# Changing an antibody Fv against the tail terminator

A phenylalanine on a helix stood out at this site on the target, the tail terminator, offering an aromatic ring amid many charged side chains. All structures and binding outcomes here were computed, and none was measured in an experiment.

Target sequence: MEAPITFPDVERLIIDNLKFRSEFAGVEIDNRPAADFDGKRKAVLVSRTGGAWVDDLHLDQPLVELEVYGPDKTAAHALSLLVRTALLQLRGTVYGSAVVHDVVETEAVRWFPDFNRPGANRYRTTVWLALRPVS

Starting binder: VH: EVQLVESGGGVVQPGRSLRLSCAASGFTFSDYSMHWVRQAPGRGLEWVAVIYSLGNLAHYVDSVKGRFTISRDNSKNTLYLQMNSLRAEDTAVYFCASERYSRSDALEYWGQGTLVTVSS VL: DIQMTQSPSSLSASVGDRVTITCRASQSVYSKLNWYQQKPGKAPNLLIFAASRLQSGVPSRFSGSGSGTEFTLTISSLQPEDFAAYYCLQSLDSPYTFGQGTRLEIK

Predicted structure:
């Protein structure tokens, strides 16, 4: 019996692609915050928050939230715009056995205070990705 | 049981090539970023290269850029290091290591190493 | 590239002693700092990840502390099997960089 088709972990797909890019040097990029994270340093948190795998179409459509922090609001905003550009540039890329067919910004970059971390500087954006098997 | 087993080391002259392999078992290979780390005799550890889990993305230490190529074949659970234009300073034990993304990029599993000696 | 400097380079201590090894980064690595033990002729083993998290199966006498640029590995009561080299590794940015290592000898 042939193994079912599986799609890569989209959080890892995004984290690896961001860490590869030189503009993110010195930026903490992860799918969960460090234990001592205070939200006052350059960081990107990547979370799959939804989306569906459509088995009959061999398609995964993850919804992914990006939380972007900086040492001040200007730095966090600038980093968030770099993140947005990098996410849109994933279109057409291959990661493992999947191709990123499309990336759609569903929630534009916006200031989103982190009430659990006083004084933190956070912007948020949300994207849909469409992942299909290579060939 | 997790195993990483390196092979392909040997004695070669400067300027020649070798290809190292790392066979993986006991875990889902495609879920891990894979690394090469080397250690010259009597010396410390030096990170050499990474290839991310399911993609063609790779990074290298500056001293090997343009000479070494890291690659992986997930269908064979195997990591490779193609080493071209070898130099005496490349003499080392080469370890493969795996990184789980949820461990803050820690190199969790290690092979036993394979020795590469570059001498005339 | 982020430079990692360990101290001391070598250390002699007796069984039962408390031992500390320090690792300093040339710039903040936040908590992306890992500690490894390497016994002669063997591959390194992960001891501590995320600066302070103990790897499964590692004795509780090992502990890690620090964040940013300065980190410490502590062995609270040295055992004969702790004779080894110890390395820190920053995993914030490629290239990942190790400290130069600390050789621990039992008197």
């Amino acid at each position: 019996m042939e193994a079912p088709i599986t799609f890569p972990d989209v959080e890892r797909l995004i984290i690896d692609n961001l860490k590869f890019r030189s503009e993110f040097a010195g930026v903490e990029i992860d799918n969960r915050p460090a234990a001592d994270f205070d939200g006052k340093r350059k960081a990107v948190l990547v979370s799959r928050t939804g989306g569906a795998w459509v088995d009959d179409l061999h398609l995964d459509q993850p919804l992914v939230e990006l939380e972007v922090y900086g040492p001040d609001k200007t730095a966090a905003h600038a980093l968030s715009l770099l993140v947005r550009t990098a996410l849109l540039q994933l279109r057409g890329t291959v990661y493992g056995s999947a191709v990123v067919h499309d990336v759609v910004e569903t929630e534009a970059v916006r200031w989103f205070p982190d009430f659990n971390r006083p004084g933190a500087n956070r912007y948020r954006t949300t994207v849909w990705l469409a992942l299909r098997p290579v060939s | 049981e997790v195993q990483l087993v390196e092979s392909g080391g040997g004695v070669v002259q400067p300027g020649r090539s070798l290809r190292l392999s790392c066979a993986a078992s006991g875990f889902t290979f495609s879920d891990y970023s894979m690394h090469w780390v080397r250690q010259a005799p009597g010396r410390g550890l030096e990170w050499v290269a990474v290839i991310y889990s399911l993609g063609n993305l790779a990074h290298y230490v500056d001293s090997v850029k343009g000479r070494f190529t890291i690659s992986r074949d997930n269908s064979k659970n195997t990591l490779y290091l193609q080493m071209n234009s070898l130099r005496a300073e490349d003499t080392a034990v080469y370890f493969c290591a795996s990184e789980r993304y949820s461990r803050s990029d820690a190199l969790e599993y290690w092979g036993q190493g394979t020795l590469v000696t570059v001498s005339s | 590239d982020i430079q990692m400097t360990q101290s001391p380079s070598s250390l002699s201590a007796s069984v039962g002693d408390r031992v500390t090894i320090t690792c300093r980064a040339s710039q903040s690595v936040y908590s992306k700092l890992n500690w490894y033990q390497q016994k002669p002729g063997k591959a390194p083993n992960l001891l501590i990840f995320a600066a302070s998290r103990l790897q499964s199966g590692v004795p509780s006498r090992f502990s890690g502390s620090g964040s940013g640029t300065e980190f410490t590995l502590t062995i609270s009561s040295l055992q004969p099997e702790d004779f080894a080299a110890y390395y820190c590794l920053q995993s914030l940015d490629s290239p990942y960089t190790f400290g130069q290592g600390t050789r621990l000898e039992i008197k």

Binder residues are marked VH or VL and numbered sequentially along each chain. At the start, the VH loops lay against target R12, D16, K19, F20 and Y95, while the VL loops met target A25, G26, E28, D30 and R41.

## Step 1: VH D31S, Y32L and Y101I

This variant seemed, in prediction, to bind about as strongly as the starting design, which remained the running best. In CDR-H3, VH Y101 had hydrogen-bonded to target D9 and rested against R12 and N31, whereas isoleucine only grazed R12. In CDR-H1, VH L32 settled against target R12, and VH S31 kept a backbone hydrogen bond to R12 while adding one to Y95. Gains and losses may have cancelled.

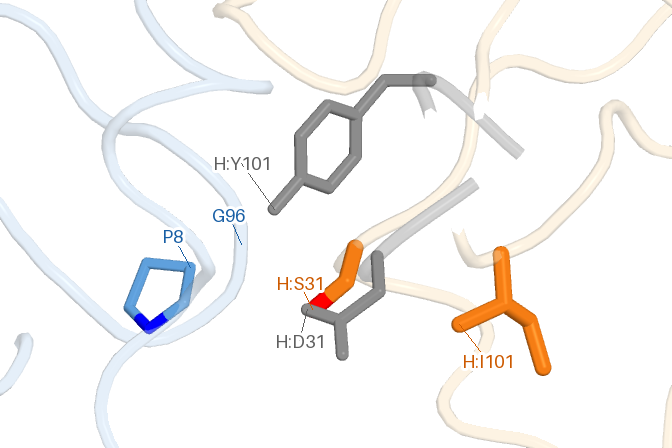
VH Y101I and D31S near target P8 and G96, with the old binder laid onto the new pose, old side chains gray, new ones orange and target residues blue. In every panel, a dashed line is a polar contact in that particular model; the discussion ignores those that don't recur across predictions.

## Step 2: VH Y52F and VL S94F

The variant's predicted affinity increased greatly, and it became the running best. In CDR-H2, VH F52 lay against target D16 and F20 as the tyrosine had, so those contacts needed no hydroxyl. In CDR-L3, VL S94 had lacked a lasting contact, but phenylalanine leaned on target K19, whose long hydrocarbon stem suits a ring. Elsewhere, VH S30 reached target G96, VH D31 reached P8, and VH S33 hydrogen-bonded to D16. Neither change could be credited alone.

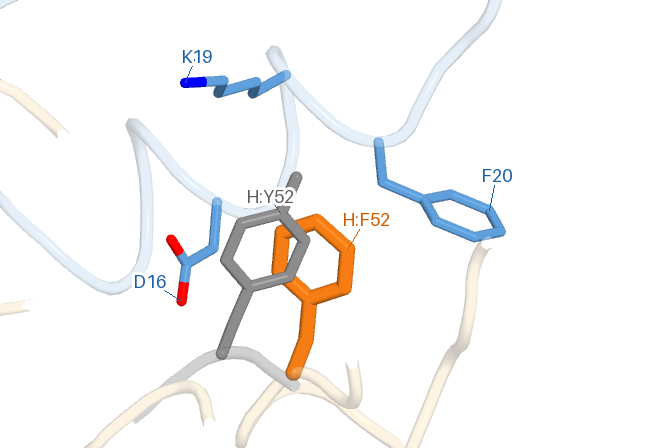
VH Y52F with target D16, K19 and F20.

## Step 3: VH S33K and S53N

As a result of these changes, much predicted affinity was lost. VH K33 replaced serine's hydrogen bond to target D16 with a salt bridge, but brought positive charge close to target R12. VH N53 stayed against target Y95 while losing the main-chain hydrogen bond with G96. Repulsion and poorer backbone pairing may have outweighed the salt bridge.

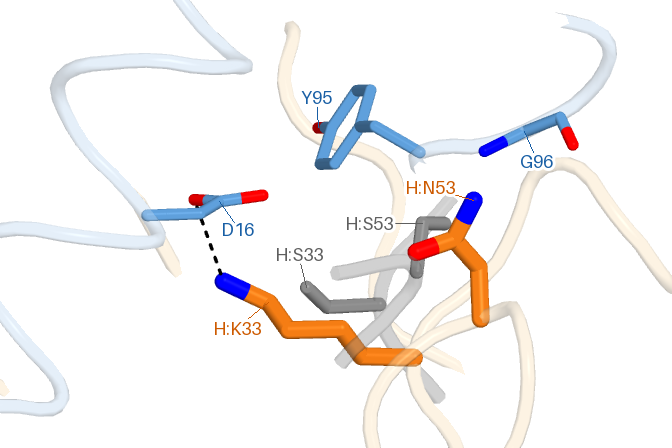
VH S53N and S33K with target D16, Y95 and G96.

## Step 4: VH S33T, VL R53N and VL F94S

The computed guess was that these changes weakened binding. VH T33 lost the hydrogen bond to target D16, VL N53 in CDR-L2 let go of target R32, and VL S94 met target F20 instead of K19. The binder also shifted, losing contacts with target P8 and Y95, so the cost could not be traced to one position.

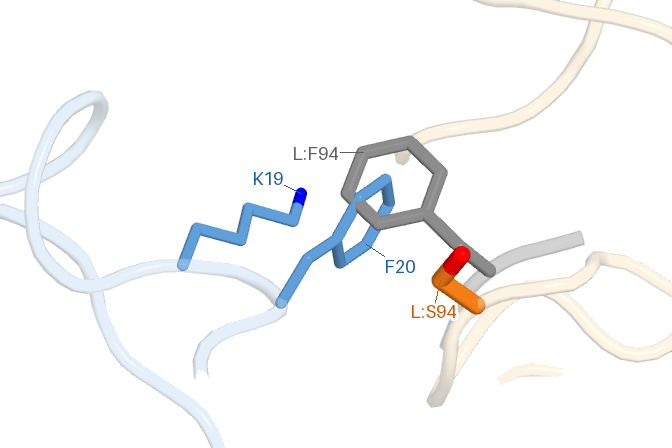
VL F94S with target K19 and F20.

## Step 5: VH D31Q and VL K32H

Next to the running best, this variant was predicted to bind worse. In CDR-L1, VL K32 had formed a salt bridge with target D30 and a hydrogen bond to the I29 backbone. Histidine, shorter and mostly neutral, bonded to target E28 instead. VH Q31 lost contact with target P8, and the pose moved. The missing charge pair was one plausible cost.

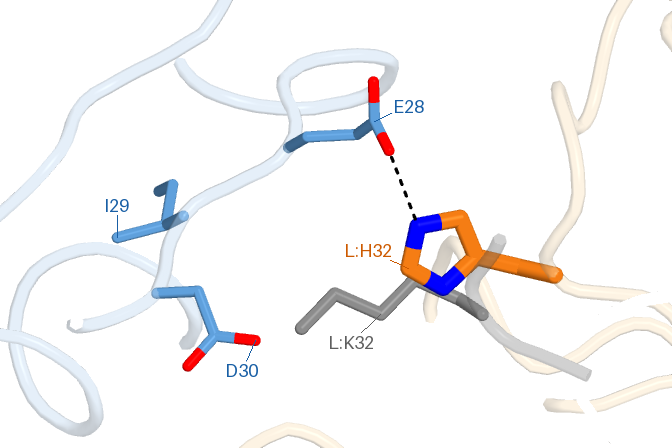
VL K32H with target E28, I29 and D30.

## Step 6: VL R53Q and Y96D

At a glance, this pair seemed to hurt predicted binding. VL Q53 removed a like charge beside target R32, but also arginine's packing there. VL Y96 had both touched and hydrogen-bonded to target K19. Aspartate made no stable contact despite its complementary charge, and VL F94 came away from K19 too, suggesting that aromatic cover mattered to this lysine.

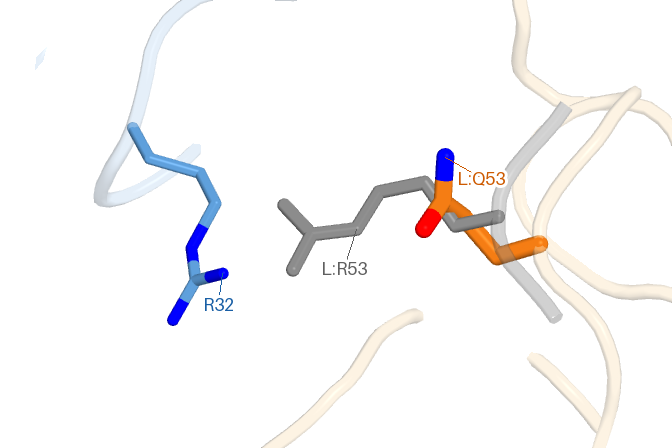
VL R53Q with target R32.

## Step 7: VH E99I and VL D93E

As modelled, this variant seemed to bind about as strongly as the running best, and it was not kept. VH I99 gave up a salt bridge with target R12, and VH S33 lost its bond to D16. VL E93 retained the hydrogen bond to the target G26 backbone but left A25. The contacts did not explain why these losses were tolerated.

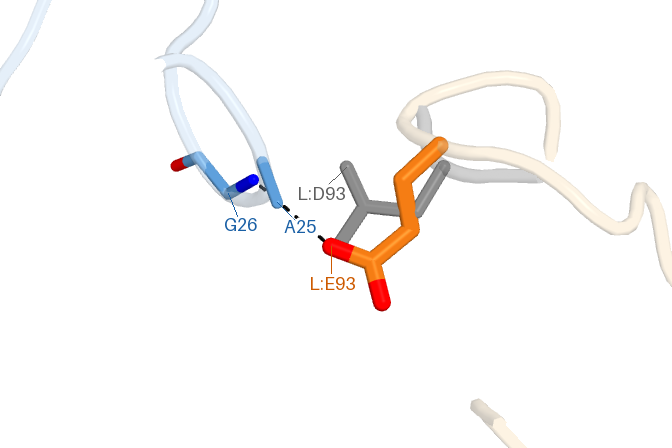
VL D93E with target A25 and G26.

## Step 8: VH Y101M and VL S91N

The variant's predicted affinity decreased sharply. In the running best, VH Y101 only brushed target R12, while the VL S91 backbone hydrogen-bonded to target K19. The variant could not be placed reliably on the target, so there were no new contacts to explain the drop.

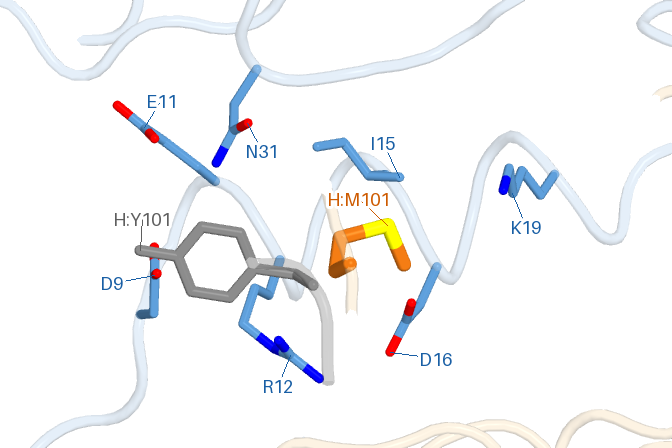
VH Y101M with target D9, E11, R12, I15, D16, K19 and N31.

## Step 9: VH Y101F and VL K32L

With these changes, predicted affinity was lost. VH F101 grazed target R12 just as tyrosine had. VL L32, lacking lysine's amino group, lost the bonds to target D30 and I29 and merely skimmed E28. As in step 5, the contacts suggested a need for positive charge here, though neither step isolated it.

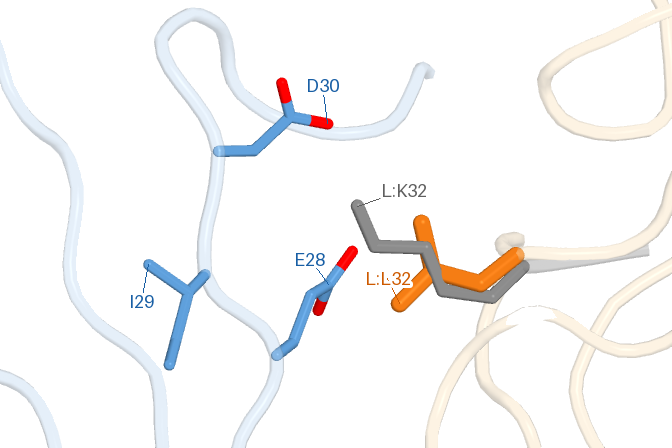
VL K32L with target E28, I29 and D30.

## Step 10: VH S33T, VH Y101S and VL F94S

The prediction was that these changes weakened binding greatly. VH T33 made no hydrogen bond to target D16, and VH S101, like tyrosine, hardly reached R12. VL S94 again traded target K19 for F20, while VH contacts with target P8 and G96 disappeared. Step 4 had shared VH S33T and VL F94S, leaving both under suspicion.

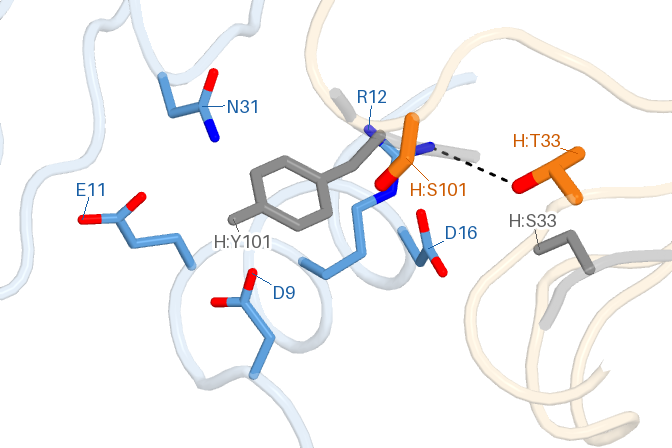
VH Y101S and S33T with target D9, E11, R12, D16 and N31.

## Step 11: VH S53V and Y101D

Beside the running best, this variant was expected to bind worse. VH V53 still touched target Y95 but lost the main-chain bond with G96, as asparagine had in step 3. Larger side chains may have disturbed the loop's fit. VH D101 lost even the faint contact with target R12, and VH D31 left P8.

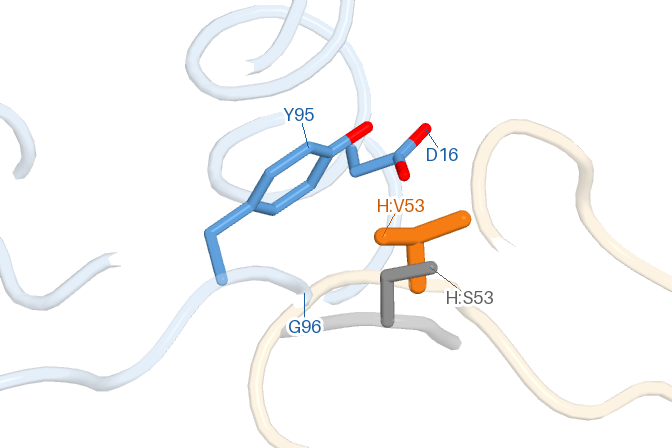
VH S53V with target D16, Y95 and G96.

## Step 12: VH D31N and Y101L

In brief, this pair seemed to hurt predicted binding badly. VH N31 left target P8 and, like VH L101, only brushed R12. VH S33 switched its hydrogen bond from target D16 to R12, and VH S30 left G96. Asparagine nearly matches aspartate in shape, so the lost charge may have mattered, though the accompanying change could also have been responsible.

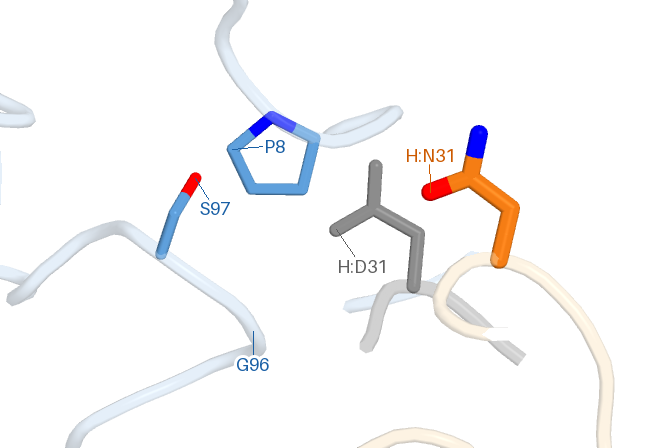
VH D31N with target P8, G96 and S97.

## Step 13: VH L54S and A58S

This variant seemed, by prediction, to bind less strongly than the running best. VH L54 had nestled against target N17, L90 and Y95, whereas serine scarcely reached V94. VH position 58 stayed at the fringe of target F20. A small polar residue probably could not replace leucine on this largely hydrophobic patch, and hydrogen bonds to target D16 and G96 also vanished.

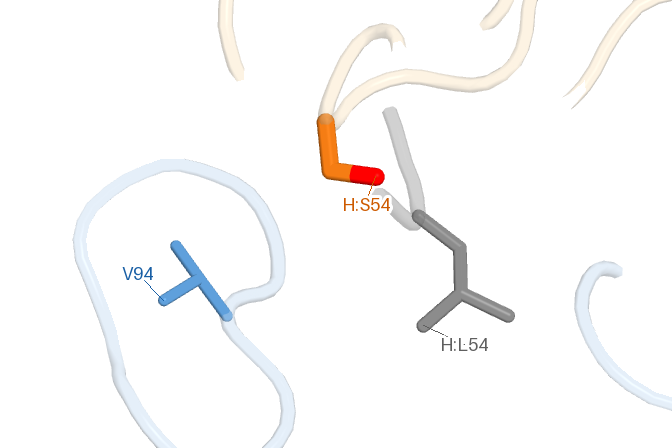
VH L54S with target V94, the old binder laid onto the new pose.

## Step 14: VH S33T, VH Y101S and VL Y30G

The variant's predicted affinity increased, and it replaced the step 2 design as the running best. VL G30 largely gave up tyrosine's packing against target E28 and R41, but the VL S31 backbone now bonded to E28, VL L92 rested on it, and VL R53 bonded to the target P33 backbone. Removing the ring may have let these neighbours settle. VH T33 kept the bond to target D16, and VH S101 grazed D9.

Step 10 had carried the same VH changes, so the difference lay in VL: keeping F94, introducing G30, or both.

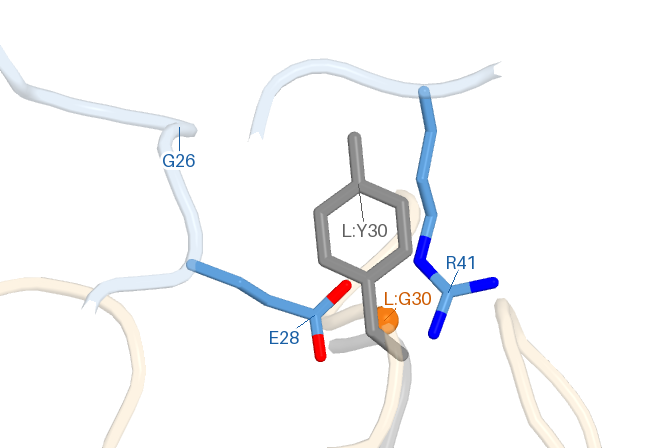
VL Y30G with target G26, E28 and R41.

## Step 15: VH G55Y and VL L92H

As a result of this pair, computed affinity was lost. VH Y55 preserved glycine's main-chain bond with target V94, and VL H92 added target V27 to leucine's contacts with G26 and E28. However, VH L54 left target L90, and VH D105 no longer lay against K19. The contacts offered no clear cause.

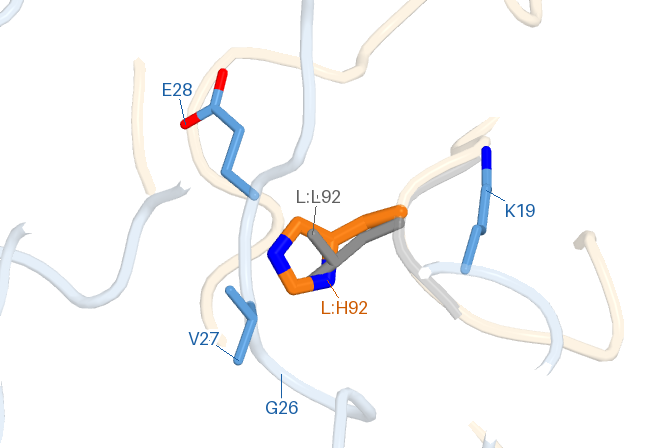
VL L92H with target K19, G26, V27 and E28.

## Step 16: VH R100L and VL S91T

The computed guess was that these changes strengthened binding, and both entered the running best. VH R100 had grazed target R12, whereas leucine made no lasting contact, and the VH S101 backbone now bonded to R12. Removing a nearby positive charge may have eased that approach. VL T91 kept the backbone bond to target K19, although VL Y96 lost its hydrogen bond there. Either change could have supplied the gain.

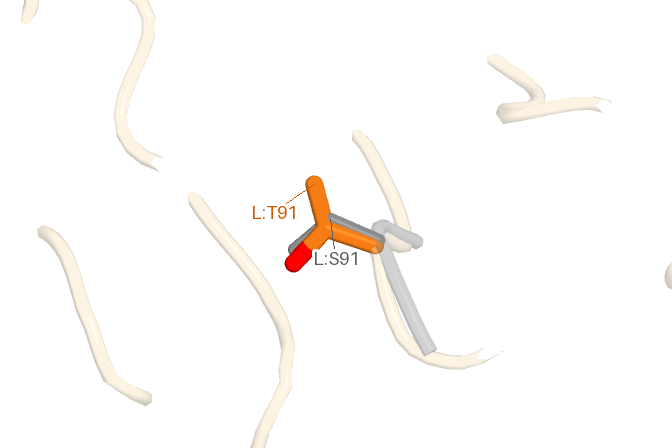
VL S91T, with no target residue close enough to be drawn.

## Step 17: VH R103Y, VL R53N and VL L92F

Next to the running best, this variant was predicted to bind far worse. VH Y103 lay against target R32, where arginine had only brushed R12. VL N53 lost the packing against R32 and the bond to the target P33 backbone. VL F92 gained target V27 but lost the backbone bond to K19. Across the interface, VH main-chain bonds with target V94 and G96 broke, suggesting a disturbance of the whole fit.

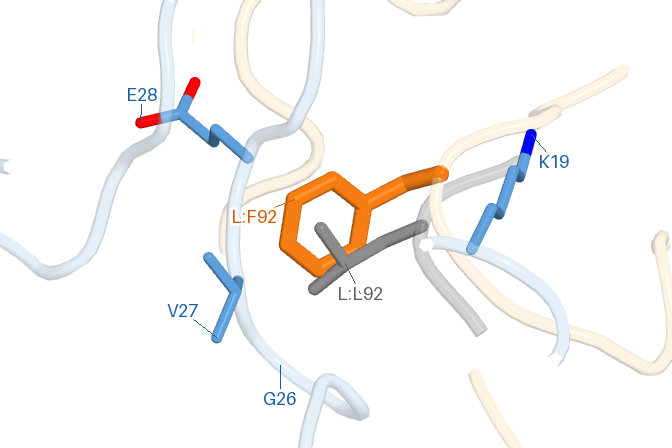
VL L92F with target K19, G26, V27 and E28.

## The overall best design

The step 16 design was the overall best, with far stronger predicted binding than the start and a confidently modelled interface. It carried VH S33T, Y52F, R100L and Y101S, with VL Y30G, S91T and S94F.

Final binder: VH: EVQLVESGGGVVQPGRSLRLSCAASGFTFSDYTMHWVRQAPGRGLEWVAVIFSLGNLAHYVDSVKGRFTISRDNSKNTLYLQMNSLRAEDTAVYFCASELSSRSDALEYWGQGTLVTVSS VL: DIQMTQSPSSLSASVGDRVTITCRASQSVGSKLNWYQQKPGKAPNLLIFAASRLQSGVPSRFSGSGSGTEFTLTISSLQPEDFAAYYCLQTLDFPYTFGQGTRLEIK

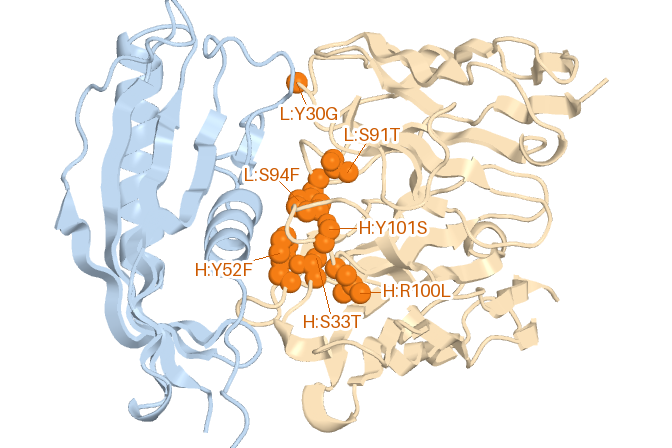
The whole final complex, with the target pale blue, the binder pale orange and side chains that differ from the start as orange spheres.

## What this target wanted

Because changes always came in groups, preferences at single positions remained inferences. Along the target helix, the predictions favored nonpolar cover with polar partners alongside. VH F52, L57 and H59 surrounded target F20, while the rings of VL F94 and Y96 and the acid of VH D105 met K19. A small hydroxyl residue at VH 33 suited target D16.

On one flank, the predictions favored a small VH S53 and a hydrophobic VH L54 against target Y95, with main-chain pairing to V94 and G96, and aspartate at VH 31 beside P8 and S97. On the other, they favored a positive VL K32 for target D30, leucine at VL 92 against G26 and E28, and a long VL R53 against R32 despite the like charge. Tyrosine was dispensable at VL 30 and VH 101 in a suitable combination.

The predictions argued against lysine at VH 33 near target R12, larger residues at VH 53, serine at VH 54, loss of the VL K32 charge, and removal of the rings around target K19.